The target is a VWFC domain of Sog, a dorsal-ventral patterning protein from Drosophila melanogaster. The site combines a set of strands with neighbouring loops, and the binder is an antibody Fv.

Target sequence: TECQFGKVLRELGSTWYADLGPPFGVMYCIKCECVAIPKKRRIVARVQCRNIKNECPPAKCDDPISLPGKCCKTCP

Starting Fv: VH: QVQLVQSGAEVKKPGASVKVSCKASGYISGAELYHWVRQAPGQGLEWMGRIVFLIGDAKYAPRLQDRVTMTRDTSTSTVYMELSSLRSEDTAVYYCARMRSTIPDYWGQGTTVTVSS VL: DVVMTQSPLSLPVTLGQPASISCKSSQSLVDSDGDNMLNWFQQRPGQSPRRLIYEASNRDSGVPDRFSGSGSGTDFTLKISRVEAEDVGVYYCMQMLELPLTFGQGTRLEIK

Predicted complex (target, then binder):
Amino acid sequence: TECQFGKVLRELGSTWYADLGPPFGVMYCIKCECVAIPKKRRIVARVQCRNIKNECPPAKCDDPISLPGKCCKTCP
Amino acid sequence: QVQLVQSGAEVKKPGASVKVSCKASGYISGAELYHWVRQAPGQGLEWMGRIVFLIGDAKYAPRLQDRVTMTRDTSTSTVYMELSSLRSEDTAVYYCARMRSTIPDYWGQGTTVTVSS
Amino acid sequence: DVVMTQSPLSLPVTLGQPASISCKSSQSLVDSDGDNMLNWFQQRPGQSPRRLIYEASNRDSGVPDRFSGSGSGTDFTLKISRVEAEDVGVYYCMQMLELPLTFGQGTRLEIK
């Protein structure tokens, strides 16, 4: 049992950053998981994604910056 | 199973703003892209922009970027498109749509916006 | 901006006969994975658009197999093998290679 995400098959329990494909790209603040969901007579695999921006640690500097490939701001 | 329901028709005067809503029901993974597409009477389709639902990241067509703002409310599963400084040529049906490769697309029913003196 | 040009703009067709719609782009629509980033949409009178074909040749779920897409690079074709009354409407190609996304002008299919 797997989740389809775009063109990629993902195993139950796996996590990944949402790659929305060209021209949209990877959304590093969106983390997705393939979860098992019980339905009436079966278990269905579904993708559930969350915004991880609120999980970023506090920056240790006054002017943190955003880097490519990173959701959380970092200090120079 | 997914439905996109848009707010009702609007009549506006030139120079005003309009804000159209698009509420999703059914399964939402969180990685959804919402597009806004408009169609003037008797004309073709024009892409206005898109918003990444969960994080609120929006990109706009260059022709419109000074006048359009797209936002969303995750608690109500709703996306919004606001167009300011309205002109008569903005008279159109405005559609929201969810589209990605390999997944079925979903379109709202359309919202007619009429701009007249 | 990528310009999308459709022909013909008006397409009268006899029921049961084939129809063919051309879409040409001002630049190649091949992405880095080799996929052709071209979609086809149908808009029936009074309705919202509906995607028929994605990535040039892949039929969406629920789309009848009389619809097919082909082509690559800059030249693309939508074919209907046997036109039915329900196929009346306007057909649009749209490129999804780069922002802003752009549509062709539309082809109005009518039963003559």

Numbering is sequential along each chain. At the start, heavy-chain Y27 and S29 hydrogen-bond to the backbone of target V47 and C49, while heavy-chain L54 and I55 cover target I30. Both chains meet a hydrophobic target loop bearing L20, P23 and F24, and light-chain D35 and E55 form salt bridges with target K7.

All structures and effects here are computed predictions, and none has been confirmed by experiment.

## Variant 1: CDR-H1 and L3

Heavy-chain S29F + light-chain M96R + L99T greatly reduces predicted binding. The original residues meet target V47, C49, F24 and P23, but the variant cannot be placed reliably, so its contacts cannot tell us which edit is responsible. The start remains the running best.

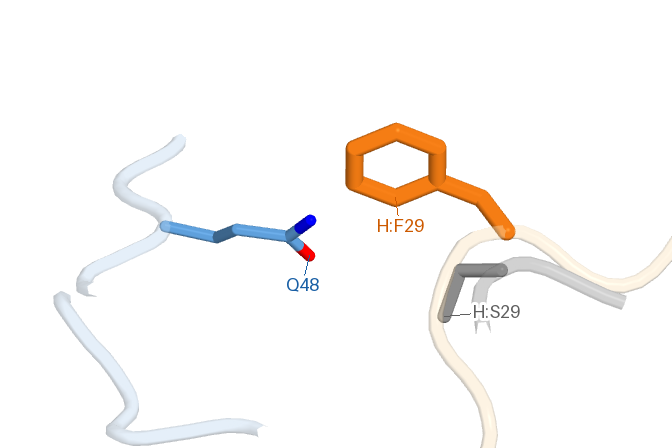
Heavy-chain S29F near target Q48, with the old binder overlaid on the new pose, the old side chain gray, the new one orange and the target blue. In every panel, a dashed line is a polar contact in that particular model; the text follows the consensus of the predictions, so the two can differ.

## Variant 2: CDR-H3 and L3

With heavy-chain R100L + light-chain E98K + L99T, predicted binding is improved, and all three edits carry forward. The partners stay the same: target L20 for the heavy-chain position, target P23 for the other two. Removing a charge beside hydrophobic L20 may help, though that edit is not isolated.

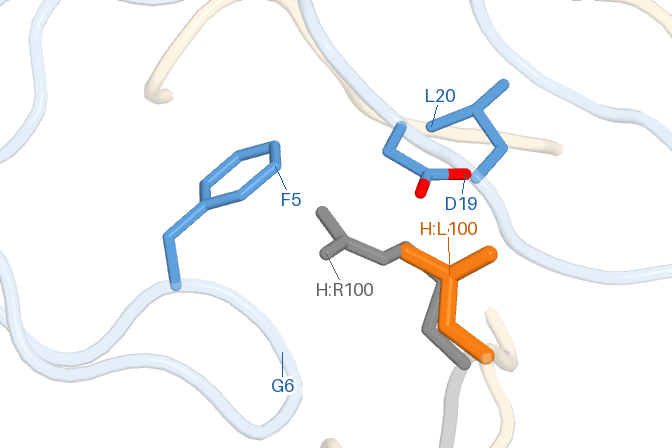
Heavy-chain R100L with target F5, G6, D19 and L20.

## Variant 3: CDR-H3

Heavy-chain S101V slightly improves predicted binding and is kept. The serine has no stable partner, whereas valine grazes target K7, perhaps favoring the lysine's aliphatic stem. Light-chain T99 meanwhile loses its packing against target P23.

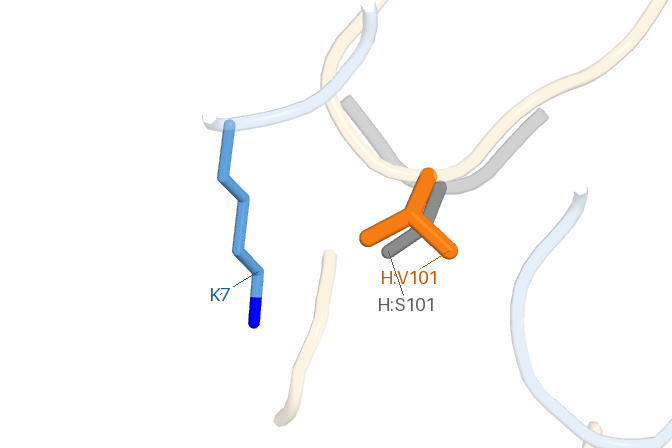
Heavy-chain S101V beside target K7.

## Variant 4: CDR-H1, H3 and L1

Heavy-chain S29H + T102V + light-chain D33K improves predicted binding and becomes the running best. The histidine keeps the backbone hydrogen bond to target C49 and adds packing there. Heavy-chain V102 gives up threonine's hydrogen bonds to target G6 and K7, but it and V101 now both rest against K7. Light-chain position 33 stays out of contact, so the added packing is the likelier cause.

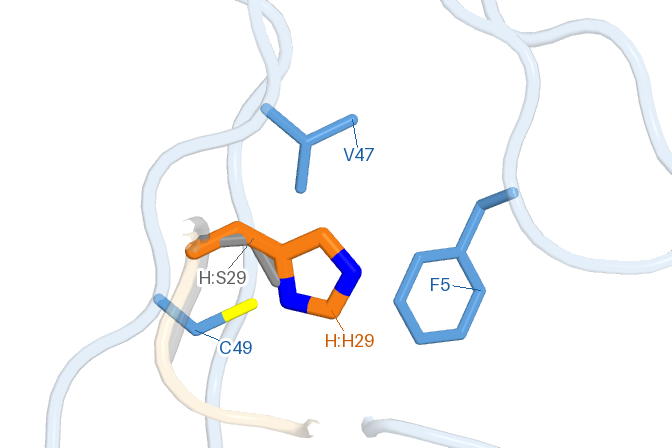
Heavy-chain S29H with target F5, V47 and C49.

## Variant 5: CDR-H1, L1 and L2

For heavy-chain A31W + light-chain D35Q + E55S, predicted binding is sharply reduced, and the edits are dropped. Tryptophan reaches beyond target F5 to L20, I30 and C49, but heavy-chain Y27 and H29 lose contacts with target R46 and V47. Both salt bridges to target K7 also vanish. Either loss could outweigh the new packing.

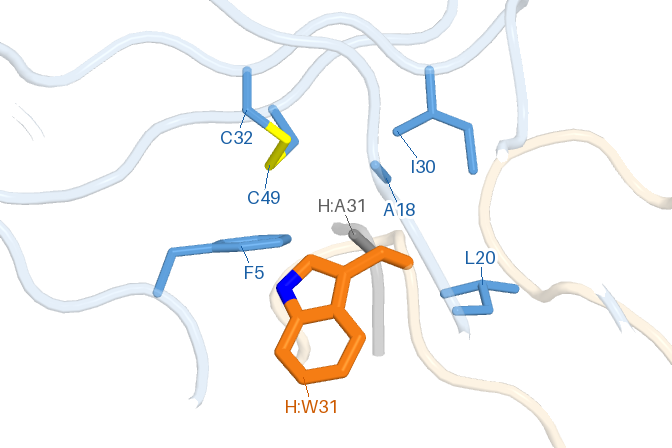
Heavy-chain A31W among target F5, A18, L20, I30, C32 and C49.

## Variant 6: CDR-L1

Light-chain D35W alone reduces predicted binding and is not kept. A salt bridge to target K7 becomes a glancing contact, suggesting that an aromatic ring cannot replace the negative charge beside this lysine.

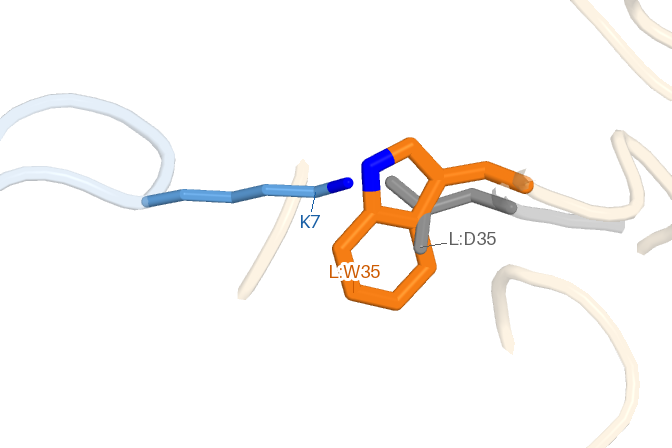
Light-chain D35W beside target K7.

## Variant 7: CDR-H1 and L3

Heavy-chain A31F + H35I + light-chain M96W reduces predicted binding, so the running best stands. Target F24 gains the tryptophan as a partner but loses the histidine. Phenylalanine spreads from target F5 across the adjoining hydrophobic patch, while the hydrogen bonds to target V47 and C49 disappear. As in variant 5, bulk at heavy-chain 31 may lever CDR-H1 off the strand.

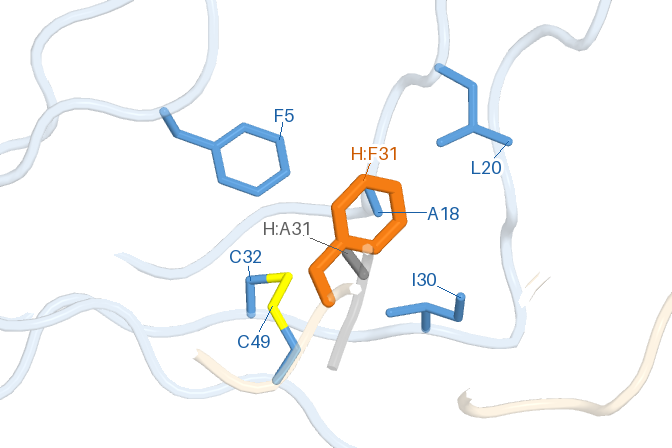
Heavy-chain A31F among target F5, A18, L20, I30, C32 and C49.

## Variant 8: CDR-H1 and L3

Heavy-chain I28T + L33V + light-chain K98Q leaves predicted binding essentially unchanged and is set aside. Valine retains target F24 and adds L20, so a smaller hydrophobic residue seems acceptable. The other two positions have little or no contact before or after.

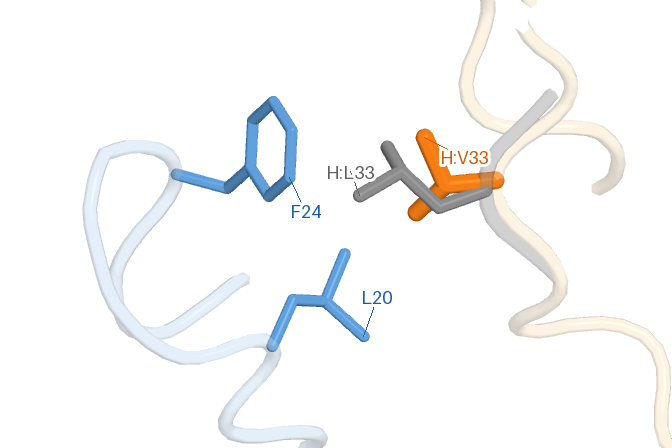
Heavy-chain L33V with target L20 and F24.

## Variant 9: CDR-H3

With heavy-chain V101Y, predicted binding is about the same, and valine stays. Tyrosine extends the contact from target K7 to G6 and G21, while heavy-chain H29 loses packing on target C49. Covering more surface brings no evident net benefit.

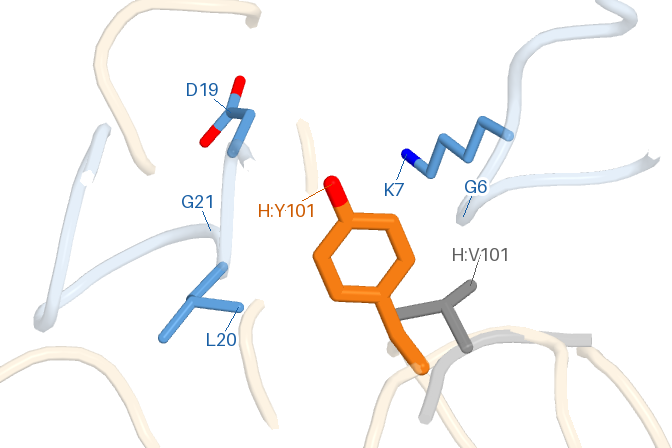
Heavy-chain V101Y with target G6, K7, D19, L20 and G21.

## Variant 10: CDR-H1 and L3

Heavy-chain Y27V + A31I + light-chain L97T leaves predicted binding unchanged and is not adopted. Isoleucine covers the patch around target F5 and I30, but the hydrogen bonds to target V47 and C49 go. Heavy-chain H29 takes over target R46 from the lost tyrosine, and the light-chain position still only brushes target P23. Gains and losses plausibly cancel.

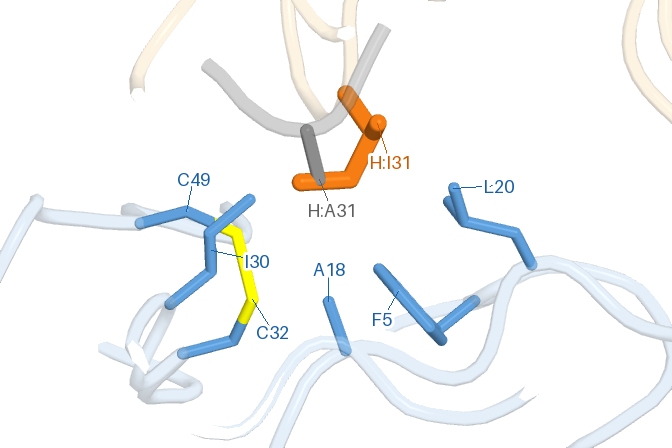
Heavy-chain A31I among target F5, A18, L20, I30, C32 and C49.

## Variant 11: CDR-H3, L1 and L2

Heavy-chain V101N + light-chain M37I + E55W reduces predicted binding and is discarded. Asparagine hydrogen-bonds to the backbone of target P22, and isoleucine packs against that proline. Target K7, however, loses the valine and both salt bridges, including the one from unedited light-chain D35, which probably explains the decline.

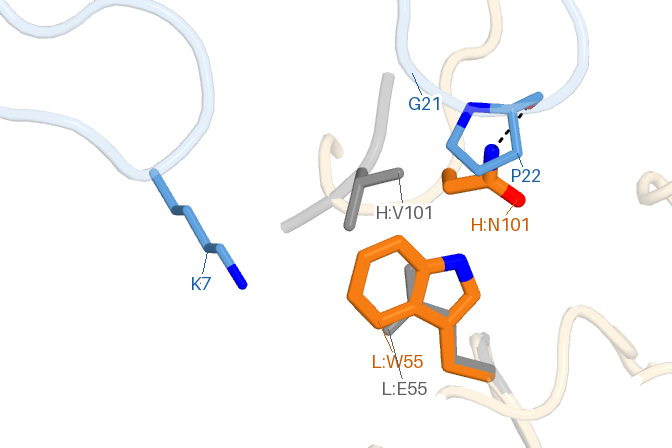
Heavy-chain V101N + light-chain E55W near target K7, G21 and P22, with the old binder overlaid on the new pose.

## Variant 12: CDR-H1 and H2

After heavy-chain Y27D + R50Y + L54Q, predicted binding is reduced, and the running best holds. Aspartate gains a salt bridge to target R46, and the new tyrosine still meets target F24. Glutamine keeps target I30 but loses leucine's contacts with target C49, R50 and N51, and heavy-chain H29 also lets go of that strand. A looser hold on the strand is the likely cost.

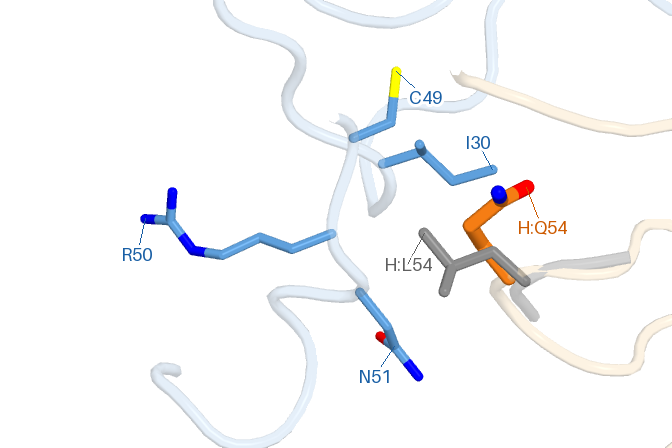
Heavy-chain L54Q with target I30, C49, R50 and N51.

## Variant 13: CDR-H2, L1 and L3

Heavy-chain R50F + light-chain M37Y + L101W reduces predicted binding and is dropped. Phenylalanine adds target P23, and tyrosine packs against target P22. But tryptophan loses leucine's close fit to target P23 and F24, and heavy-chain H35 loses F24 too. Three aromatics together may crowd this loop.

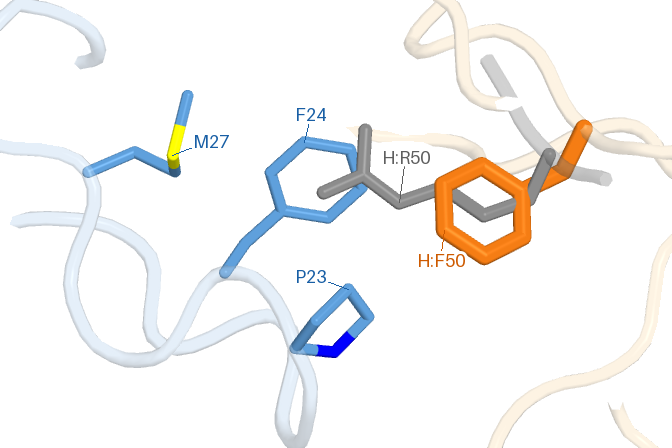
Heavy-chain R50F with target P23, F24 and M27.

## Variant 14: CDR-H1, H3 and L3

Heavy-chain L33P + L100Q + light-chain T99E improves predicted binding, giving a new running best. Proline touches target L20 as well as F24, glutamine has no stable partner, and glutamate keeps target P23. Heavy-chain A31 gains target I30 and C49, and heavy-chain L54 gains a backbone hydrogen bond to target N51, although the one to C49 is lost. Proline may reseat CDR-H1, but the edits cannot be separated.

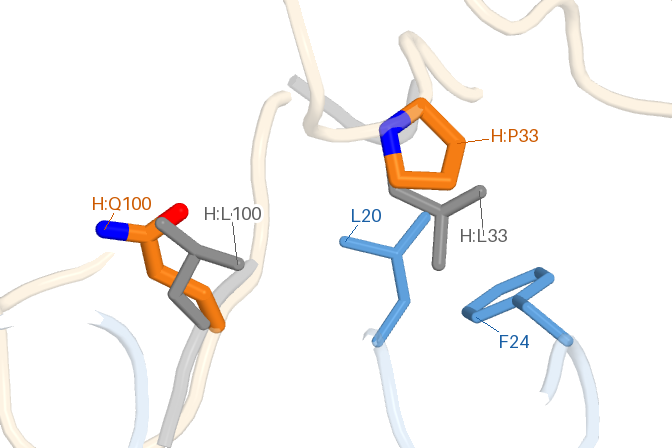
Heavy-chain L33P + L100Q with target L20 and F24.

## Variant 15: CDR-L1 and L3

With light-chain D31S + M37I + K98Q, predicted binding is unchanged, and nothing carries forward. Serine loosens the contact with target P22, isoleucine preserves methionine's, and glutamine still only skims target P23. This edge appears tolerant.

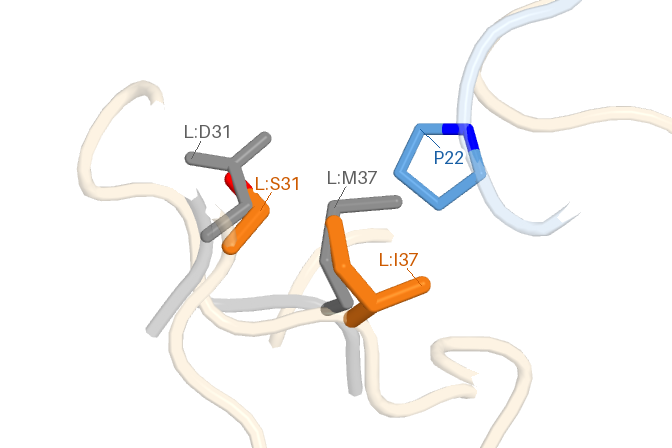
Light-chain M37I + D31S beside target P22.

## Variant 16: CDR-H1 and L3

Heavy-chain H29S + P33L + light-chain E99L leaves predicted binding about level, so the running best stays. All three edits restore starting residues. Serine trades packing on target F5 and C49 for the backbone hydrogen bond to C49, and the leucines retain target L20, F24 and P23. The two arrangements seem roughly equivalent.

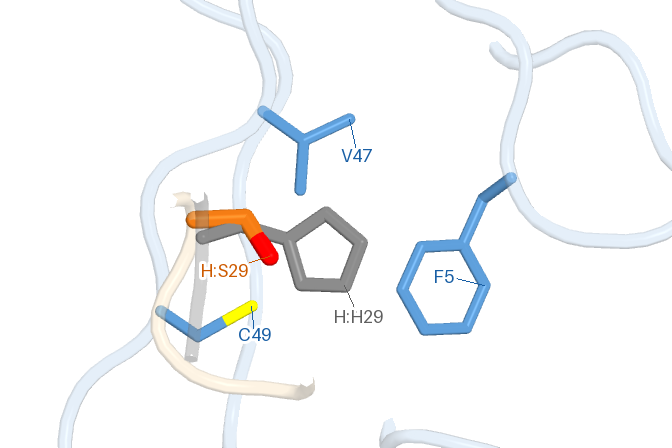
Heavy-chain H29S with target F5, V47 and C49.

## What the predictions favor

The overall best is variant 14, with predicted binding greatly improved over the start and an interface modelled with moderate confidence. It carries heavy-chain S29H + L33P + R100Q + S101V + T102V and light-chain D33K + E98K + L99E.

Final Fv: VH: QVQLVQSGAEVKKPGASVKVSCKASGYIHGAEPYHWVRQAPGQGLEWMGRIVFLIGDAKYAPRLQDRVTMTRDTSTSTVYMELSSLRSEDTAVYYCARMQVVIPDYWGQGTTVTVSS VL: DVVMTQSPLSLPVTLGQPASISCKSSQSLVDSKGDNMLNWFQQRPGQSPRRLIYEASNRDSGVPDRFSGSGSGTDFTLKISRVEAEDVGVYYCMQMLKEPLTFGQGTRLEIK

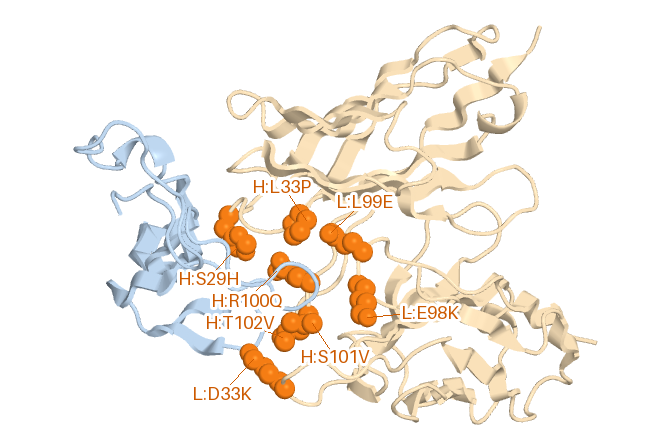
The final complex, with the target pale blue, the binder pale orange and side chains that differ from the start as orange spheres.

Since three of these edits revert together at no clear cost, and light-chain 33 and 98 hardly meet the target, much of the gain probably lies in CDR-H3. There the predictions favor an uncharged residue at heavy-chain 100 and hydrophobic ones at 101 and 102, against target K7. That lysine also wants acidic partners at light-chain 35 and 55, with the direct evidence at 35.

Along the target strand from R46 to N51, the predictions favor hydrophobic heavy-chain L54 and I55 and a closely seated CDR-H1, with tyrosine at 27, serine or histidine at 29 and alanine at 31. Isoleucine at 31 is tolerated alongside valine at 27. The target loop from L20 to F24 suits proline, valine or leucine at heavy-chain 33, supported by heavy-chain H35 and light-chain M96 and L101.

Avoid removing the acids around target K7. On the weaker evidence of combined edits, also avoid large aromatics at heavy-chain 31, a polar residue at heavy-chain 54, and several new rings around target P22 to F24.